# Tuning a minibinder against a fungal phosphatase domain protein

The starting design is a helical minibinder of 69 residues. It lies against a tyrosine specific protein phosphatases domain-containing protein from Ceratobasidium sp. AG-Ba, touching it mainly through its third and fourth helices. All structures and binding outcomes here are predictions, with no affinity measurements behind them.

Target sequence: MAHLTPTQVTQYMAGSNRKLFRSAAPHYKYPPGDEIQNIDDGCAAVLESYNIRVIISLNGEPYDQPSQDRLRGLGIDYHHYPIVDFTAPTIDQLQEMFENYGETPENSAALIHCGAGIGRTGTAVSAIQLYLTGGNTDRAVWEDNGVEREPQFRVLGDLRRLLNPN

Starting binder: SFEEKYEKLSEEQKKKFDEEMKNVGLEKLRELAKKYEETGGKLSDEEMEEYKEINERLFRVHRNFFLQR

Predicted structure:
């Protein structure tokens, strides 16, 4: 019984040999946003079935140590960026996420998630797409990705201007 | 943070990083990405190869200057 449900991000990804998936946190349940995110056998099986080798988590809390140890044993790189719900990553954090996405082996995949998998996750997904297109997405695309709050739109606009200064 | 990592670079490394970013091809990347979307994915094999190569170049510059392995 898997409590991790990745969805592939396919739009604006043609410039990459690496798949990108997005999801809610492992075992996410509403309410409340779940602080417990253990990587059990079911989650591990899902990660393996999608060939996920990199995880970028924007949830407030990290995975527990046994889960992190399990990921290491599976050869999965885990990167945690504690971002308060409804707030935005910084430009520097978005750049690091892109760098970690780029470390994903070719023909394998990365997974981005937060708690619910909507606003913070959508912001990170939109940033990856901005990098891969040299700044060629807009607010409508970011809204479709689930970006929710003005600070999140603002940081994406700033990133776009850095990548596409006109 | 990127800013912290960049400031830890020597002056020679900063100059080299800036030169490599200048030459990575962001203007061409935007052109290829725009053409891909506008044509519904109809880039030539050469254009697709270049699209992917520019992104790999960008990853290599960032990896070479900021990621430790």
């Amino acid at each position: 019984m898997a409590h991790l449900t990745p969805t592939q991000v396919t739009q604006y990804m043609a410039g990459s040999n690496r798949k990108l998936f997005r999801s809610a946190a492992p075992h996410y349940k509403y309410p409340p946003g779940d602080e417990i995110q253990n990587i059990d056998d079911g989650c591990a099986a899902v990660l393996e079935s999608y060939n996920i080798r990199v995880i970028i988590s924007l949830n407030g809390e990290p995975y527990d140590q046994p889960s992190q140890d399990r990921l290491r044993g599976l050869g999965i790189d885990y990167h945690h960026y504690p971002i308060v719900d409804f707030t935005a990553p910084t430009i520097d954090q978005l750049q690091e996420m892109f760098e970690n996405y780029g470390e994903t082996p070719e023909n394998s995949a990365a997974l981005i998630h937060c708690g619910a998998g909507i606003g913070r996750t959508g912001t990170a997904v939109s940033a990856i797409q901005l990098y891969l297109t040299g700044g060629n997405t807009d607010r409508a695309v970011w809204e479709d990705n689930g970006v929710e709050r003005e600070p999140q739109f603002r940081v994406l606009g700033d990133l776009r201007r850095l990548l596409n200064p006109n | 943070s990127f800013e912290e990592k960049y400031e830890k670079l020597s002056e020679e490394q900063k100059k080299k990083f800036d030169e490599e970013m200048k030459n990575v091809g962001l203007e061409k990347l935007r052109e290829l990405a725009k053409k891909y979307e506008e044509t519904g994915g109809k880039l030539s094999d050469e254009e697709m190869e270049e699209y992917k190569e520019i992104n790999e170049r960008l990853f290599r510059v960032h990896r070479n200057f900021f990621l430790q392995r």

The binder's third helix runs past target residues 132 to 136 and the loop containing Tyr12 and Ala14. Its fourth helix stretches from that loop to the target helix bearing Gln95, Phe98 and Glu103, while its N-terminus lies near target Asp92.

Each step mutates the parent sequence, meaning the best binder so far, and is judged against it.

## Step 1: L29V/K52R/N55Q

What happens when binder Leu29 shortens to valine, Lys52 becomes arginine and Asn55 lengthens to glutamine?

Result: The predicted effect is strongly negative, and the parent stays. In the parent, Leu29 rests against target residues 132 to 134, Lys52 hydrogen bonds to target Asn17, and Asn55 bonds to the backbone of target Gly15 and Leu132. The variant cannot be placed reliably, and no single mutation can be blamed.

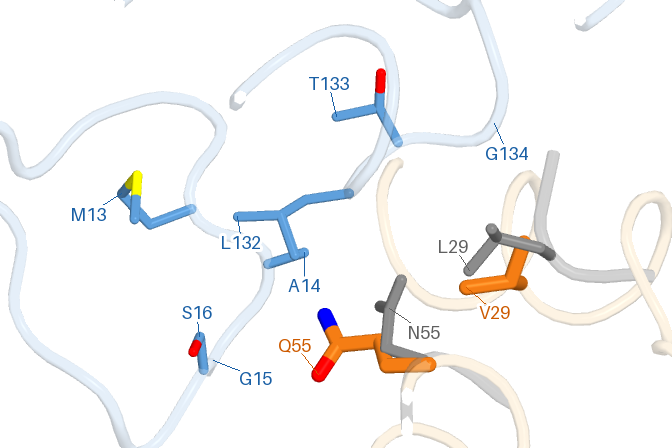
N55Q and L29V near target Gly15, Leu132 and Thr133, with old side chains gray, new ones orange and target residues blue. Each close-up shows one of several predicted models, with close polar atoms joined by dashes; the text goes by what most predictions agree on, which may be fewer bonds.

## Step 2: V24L

How does the design respond to leucine in place of Val24, in the binder's second helix?

Result: This is expected to hurt, so it is dropped. Neither side chain keeps contact with the target. Binder Met48 gains a contact with target Ala14, while the N-terminus slips away from target Asp92. The larger side chain may disturb the binder's own packing, but the contacts do not settle it.

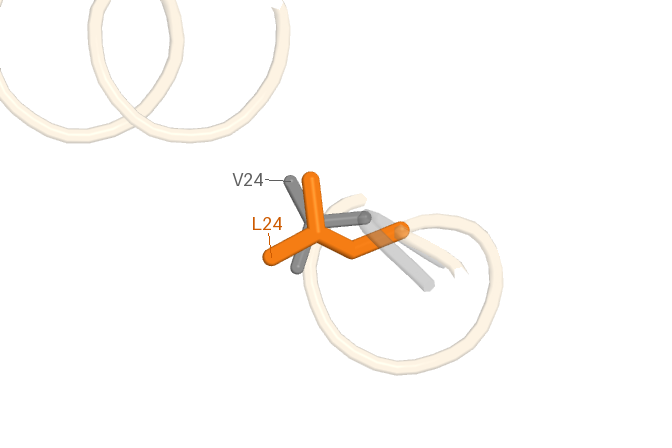
V24L, with no target residue close enough to draw.

## Step 3: E3N/E49K/N55V

What follows from asparagine at binder position 3, lysine at 49 and valine at 55?

Result: The predicted effect is positive, and all three mutations enter the parent sequence. Binder Glu3 sat near the equally negative target Asp92, whereas neutral Asn3 touches that residue and forms a backbone hydrogen bond with it. Position 49 stays off the interface.

Val55 gives up asparagine's hydrogen bonds but fits against target Gly15 and Leu132, and binder Tyr51 now bonds to the Leu132 backbone. Less charge repulsion and a compact nonpolar contact are both plausible reasons, though neither is tested separately.

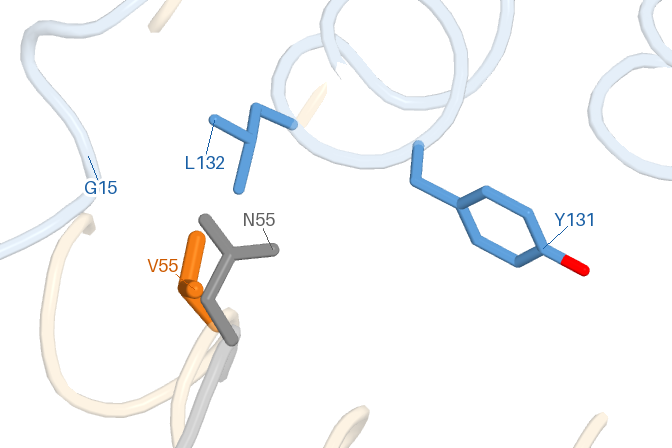
N55V beside target Gly15, Tyr131 and Leu132.

## Step 4: R30F

What does an aromatic ring do in place of Arg30, in the binder's third helix?

Result: Predicted binding hardly changes, and Arg30 stays. Arginine hydrogen bonds to the backbone of target Gly134 and Leu163. Phenylalanine cannot, but it lies across target Gly134, Gly135, Asn136 and Asn164. Surface contact may make up for the lost bonds.

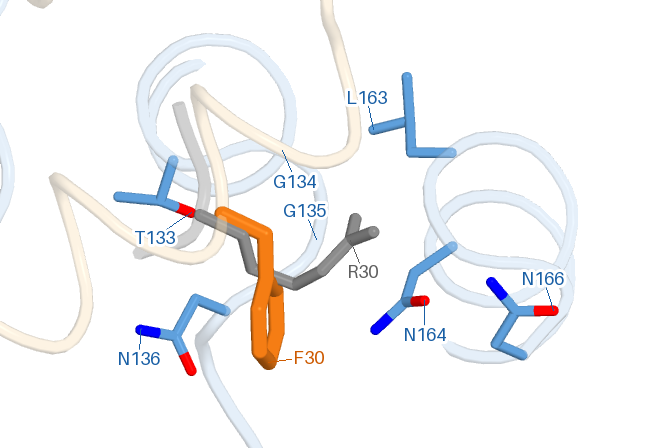
R30F among target residues 133 to 136, Leu163 and Asn164.

## Step 5: A33E/Y36E/L58A

How does the binder fare with glutamates at 33 and 36 and alanine at 58?

Result: The combination is expected to hurt badly and is discarded. In the parent, Ala33 touches target Thr133, Tyr36 covers target Ala14, and Leu58 meets target Phe98. The variant has no dependable modelled position. Adding charges at uncharged contacts while trimming a hydrophobic side chain could explain this, but the shares are unknown.

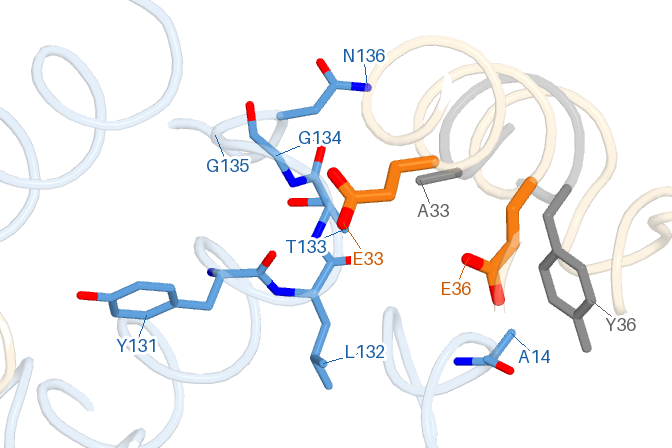
Y36E and A33E, overlaid on the parent, near target Ala14 and Thr133.

## Step 6: L26I

Does it matter whether binder position 26, in the third helix, holds leucine or isoleucine?

Result: The predicted effect is neutral, so leucine remains. The contact moves from target Leu163 to Gly134. Elsewhere, binder His62 gains a hydrogen bond to target Tyr131, while the N-terminus loses its backbone bonds with target Glu96. These shifts may roughly cancel.

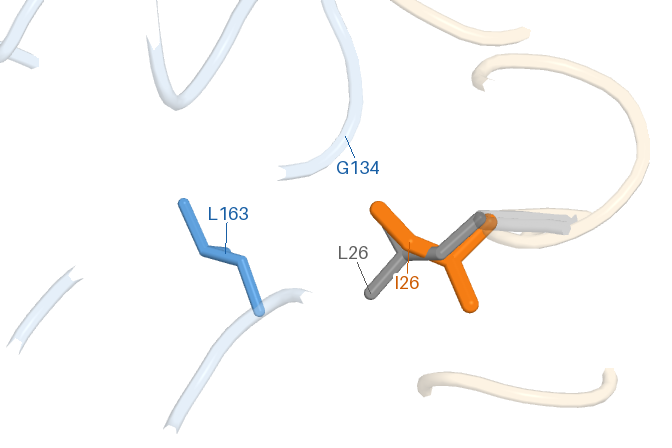
L26I beside target Gly134 and Leu163.

## Step 7: K34F

What comes of exchanging the binder's charged Lys34 for phenylalanine?

Result: This is expected to make little difference and is not kept. Both side chains only graze target Asn136, so the ring probably finds too little surface to cover.

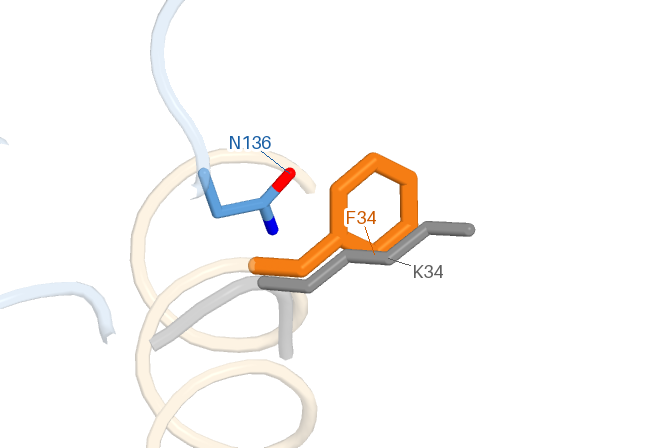
K34F near target Asn136.

## Step 8: R30M/Y51L/V55K

What if binder Arg30 becomes methionine, Tyr51 leucine and Val55 lysine?

Result: A large loss is predicted, with no trustworthy placement on the target, and the parent stands. The mutations remove the side chains through which Arg30 and Tyr51 bond to the target backbone. They also put a long, charged residue where valine meets target Gly15 and Leu132. Since position 30 tolerates phenylalanine, suspicion leans toward 51 and 55, although methionine is not tested alone.

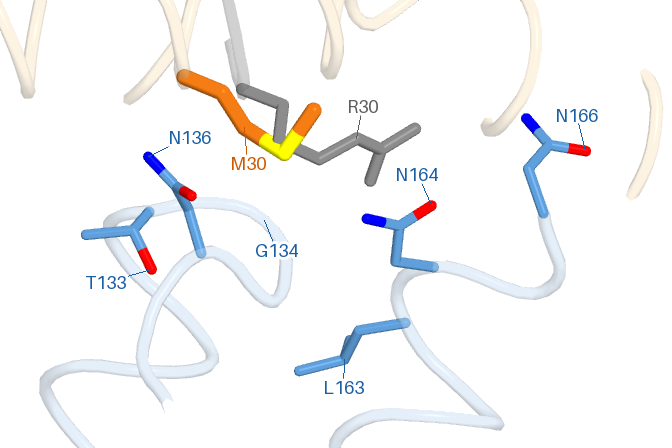
R30M near target Gly134, Asn136, Leu163 and Asn164.

## Step 9: V61I

What does one extra carbon do at Val61, in the binder's fourth helix?

Result: It is expected to help, and Ile61 joins the parent sequence. Neither residue holds a contact with the target. Binder Met48 now touches target Ala14, but it also does so in steps 2, 4 and 7 without a gain. Better packing inside the binder is one possible explanation.

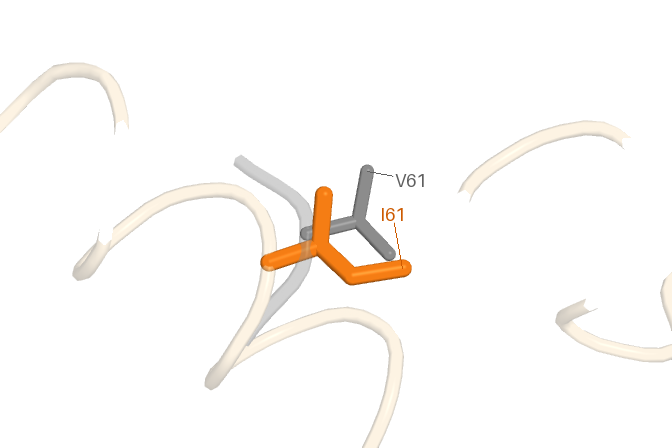
V61I, with no target residue within drawing range.

## Step 10: F59T

How does threonine compare with Phe59, midway along the binder's fourth helix?

Result: The predicted effect is negative, and phenylalanine stays. Its ring spans target Arg18, Phe98, Tyr101 and Gly102, whereas threonine reaches only Gly102. The small, polar side chain probably leaves this largely hydrophobic patch poorly covered.

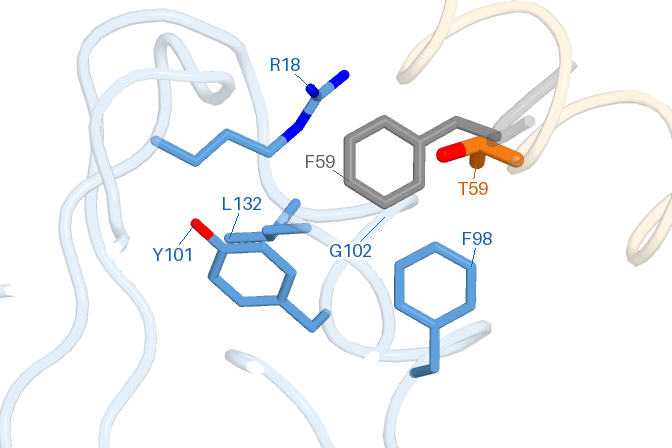
F59T facing target Arg18, Phe98, Tyr101 and Gly102.

## Step 11: L58Y

What happens one position earlier, with tyrosine replacing binder Leu58?

Result: Predicted binding stays about level, so Leu58 is retained. Both residues lean against target Phe98, suggesting that either an aliphatic chain or a ring can supply this contact. Elsewhere, binder Arg30 gains a backbone hydrogen bond with target Asn136, while binder Leu29 loses touch with target Thr133 and Gly134.

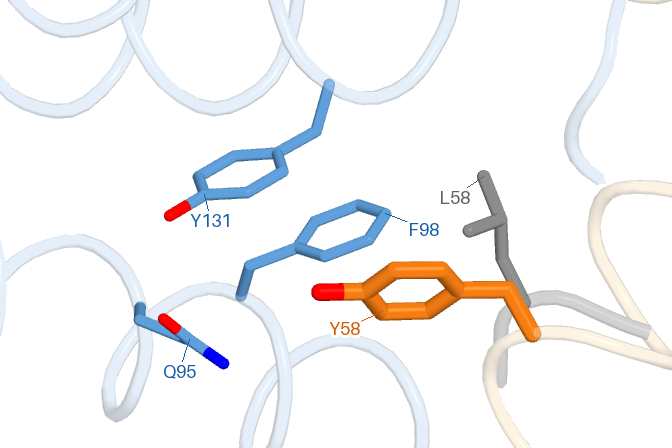
L58Y beside target Gln95, Phe98 and Tyr131.

## Step 12: L29V

What does valine at binder position 29 do by itself?

Result: No real change is expected, and the parent keeps leucine. Valine still touches target Thr133 but no longer reaches Gly134. This tolerance hints that K52R or N55Q drives the predicted loss in step 1, although the parent has changed since then.

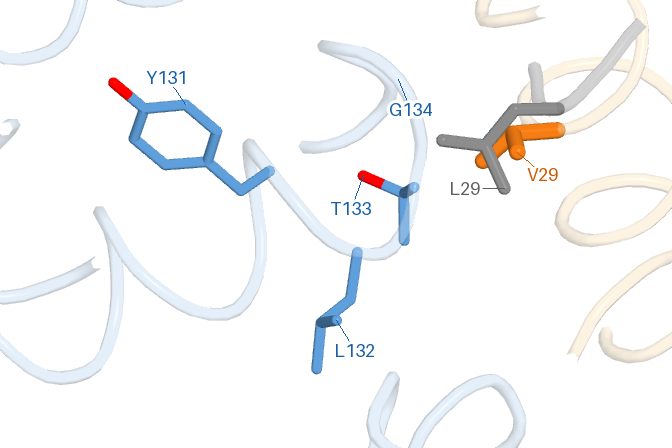
L29V alongside target residues 131 to 134.

## Step 13: N23K/V55R/R63Y

Where do lysine at 23, arginine at 55 and tyrosine at 63 leave the binder?

Result: These mutations are expected to hurt severely and are rejected. The binder settles in a different pose. Its Arg55 leaves target Gly15 and Leu132, forming salt bridges with target Asp85 and Glu148 and touching Phe86. Tyr63 has no lasting contact where Arg63 paired with target Glu103, and position 23 stays clear of the target. New salt bridges need not mean a better design, though the cause of the move is not isolated.

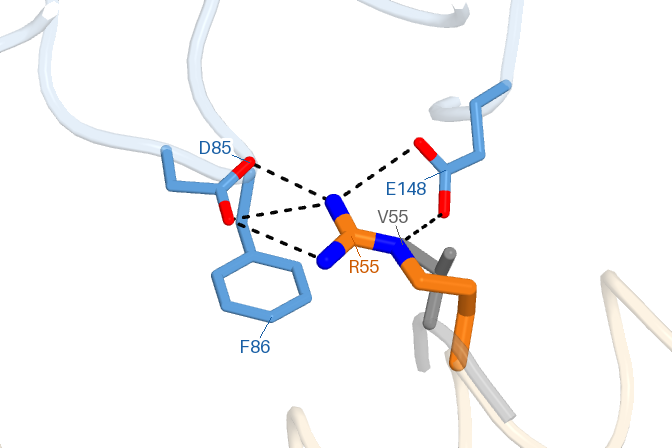
V55R near target Asp85, Phe86 and Glu148, with parent and variant overlaid.

## Step 14: F59W

How does tryptophan's larger ring system fare at binder position 59?

Result: It is expected to hurt, and Phe59 remains. Tryptophan touches the same target residues and even adds a hydrogen bond to the backbone of target Phe98. The contacts therefore do not explain the loss, though the extra bulk may fit awkwardly.

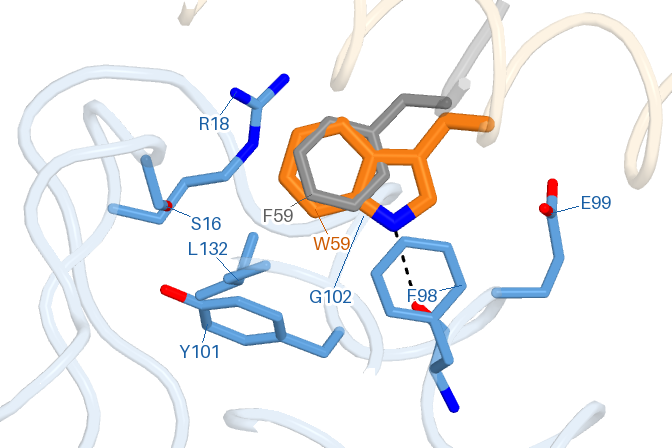
F59W facing target Arg18, Phe98, Tyr101 and Gly102.

## Step 15: L26M

What changes when binder Leu26 becomes the unbranched methionine?

Result: The predicted effect is positive, and Met26 is carried forward. In this parent, leucine only brushes target Gly134 and Leu163, while methionine settles against Gly134. Isoleucine also reaches Gly134 without a gain, so methionine's length and flexibility may be what matters. The binder's N-terminus also shifts, with Asn3 hydrogen bonding to target Gln95 and the Glu4 backbone to target Asp92.

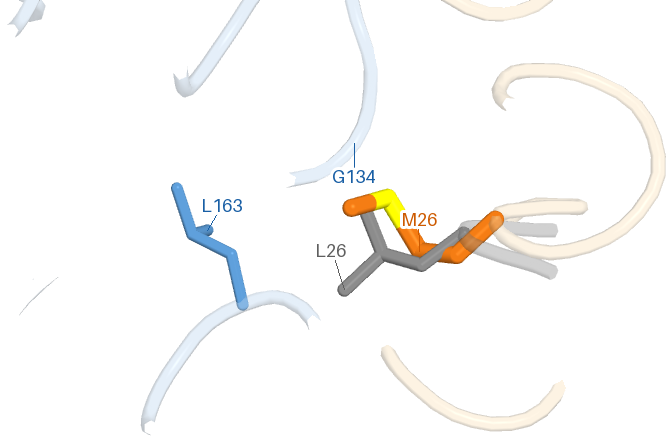
L26M beside target Gly134 and Leu163.

## Step 16: Y36K/F59Y/L67E

What is the effect of lysine at binder position 36, tyrosine at 59 and glutamate at 67?

Result: Predicted binding falls sharply, no reliable complex emerges, and the parent is kept. Lysine removes the ring covering target Ala14, and tyrosine adds a hydroxyl at the patch around target Phe98. Glutamate replaces a leucine lying against target Glu99 and Glu103, where it would probably be repelled. Any of these could contribute.

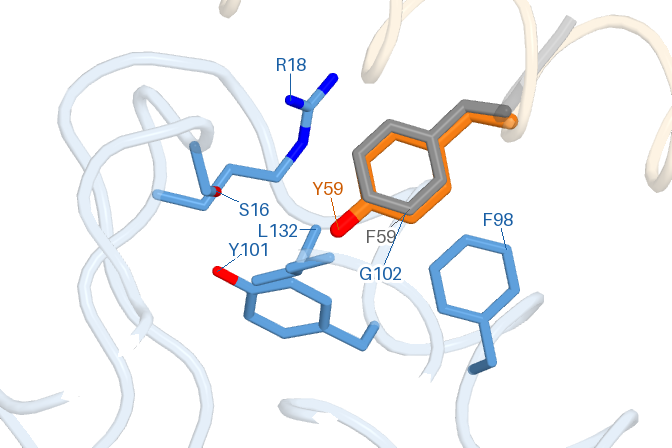
F59Y, overlaid on the parent, near target Arg18, Phe98, Tyr101 and Gly102.

## Step 17: E4N

What does neutral asparagine do in place of Glu4, at the start of the binder's first helix?

Result: The predicted effect is negligible, and Glu4 stays. The mutation removes a negative charge near target Asp92 and preserves the backbone hydrogen bond to it. That repulsion seems to cost little, perhaps because glutamate can turn toward water.

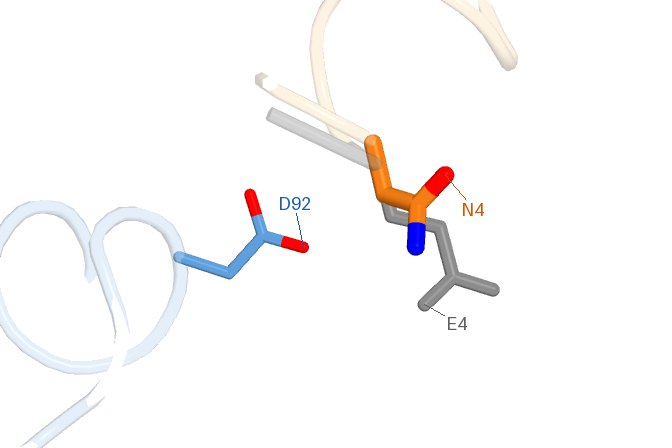
E4N next to target Asp92.

## Step 18: F59L

How does leucine, hydrophobic but ringless, perform at binder position 59?

Result: It is expected neither to help nor to hurt, so phenylalanine is kept. Leucine holds on to target Phe98 and Gly102 while losing Arg18 and Tyr101. An aromatic ring appears to be optional here.

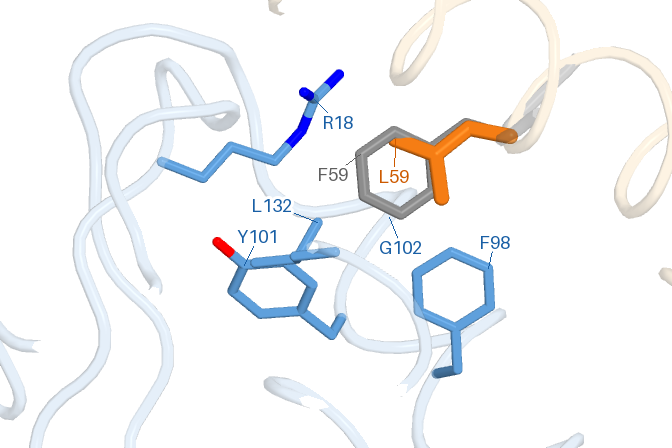
F59L facing target Arg18, Phe98, Tyr101 and Gly102.

## Step 19: F59N

And how does asparagine, similar to leucine in shape but polar, perform at binder position 59?

Result: The predicted effect is negative, leaving the parent unchanged. Like leucine, asparagine touches target Phe98 and Gly102, which suggests that polarity is the problem, since burying an amide without partners is costly. Binder His62 also loses its hydrogen bond to target Glu99, and binder Arg63 its salt bridge with target Glu103.

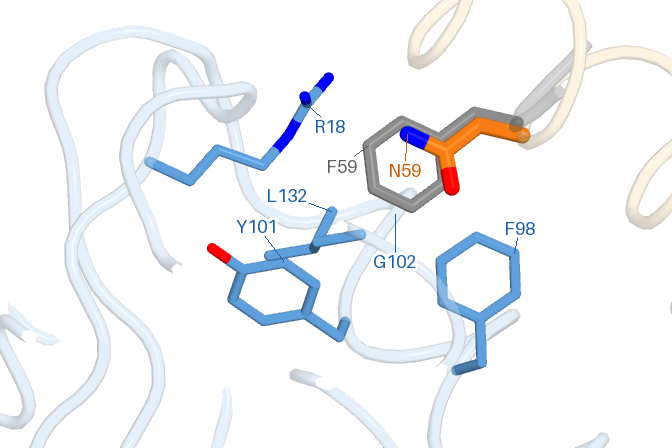
F59N facing target Arg18, Phe98, Tyr101 and Gly102.

## What this target wants from a binder

The best design comes from step 15 and carries E3N/L26M/E49K/N55V/V61I. It is predicted to bind far better than the starting design, with a confidently modelled interface.

Final binder: SFNEKYEKLSEEQKKKFDEEMKNVGMEKLRELAKKYEETGGKLSDEEMKEYKEIVERLFRIHRNFFLQR

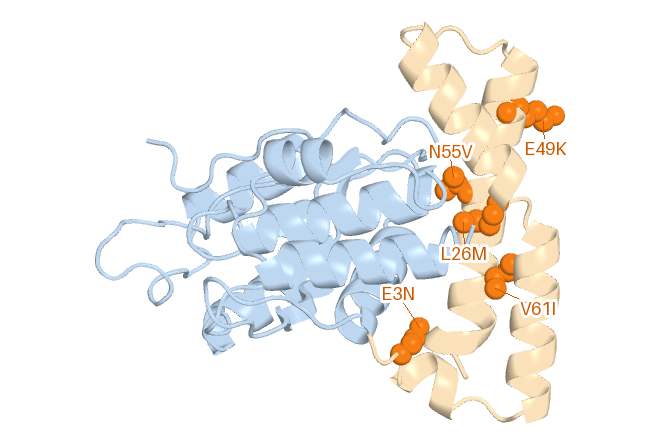
The final complex, with the target pale blue, the binder pale orange and the side chains that differ from the start as orange spheres.

The predictions favor a hydrophobic center on the binder's fourth helix. Position 59 suits phenylalanine or leucine against target Phe98 and Gly102, and position 58 accepts leucine or tyrosine. Compact Val55 fits by target Gly15 and Leu132, alongside Tyr51, although its benefit is seen only in combination.

Along the third helix, the predictions favor methionine at 26 against target Gly134. They allow leucine or valine at 29 and arginine or phenylalanine at 30. Away from the interface, they prefer isoleucine at 61 and valine at 24.

Polar contacts surround this center in the final model. Binder Lys5 pairs with target Glu96 and Glu99, binder Glu56 with target Arg18, and binder Arg63 with target Glu103. Binder Asn3 and His62 hydrogen bond to target Gln95 and Glu99, respectively, though none of these contacts is tested alone.

The predictions argue against threonine, asparagine or tryptophan at 59. They also caution against long polar or charged side chains at 55, new charges at 33 or 36, alanine at 58 and an acid at 67, but those warnings rest on combined mutations.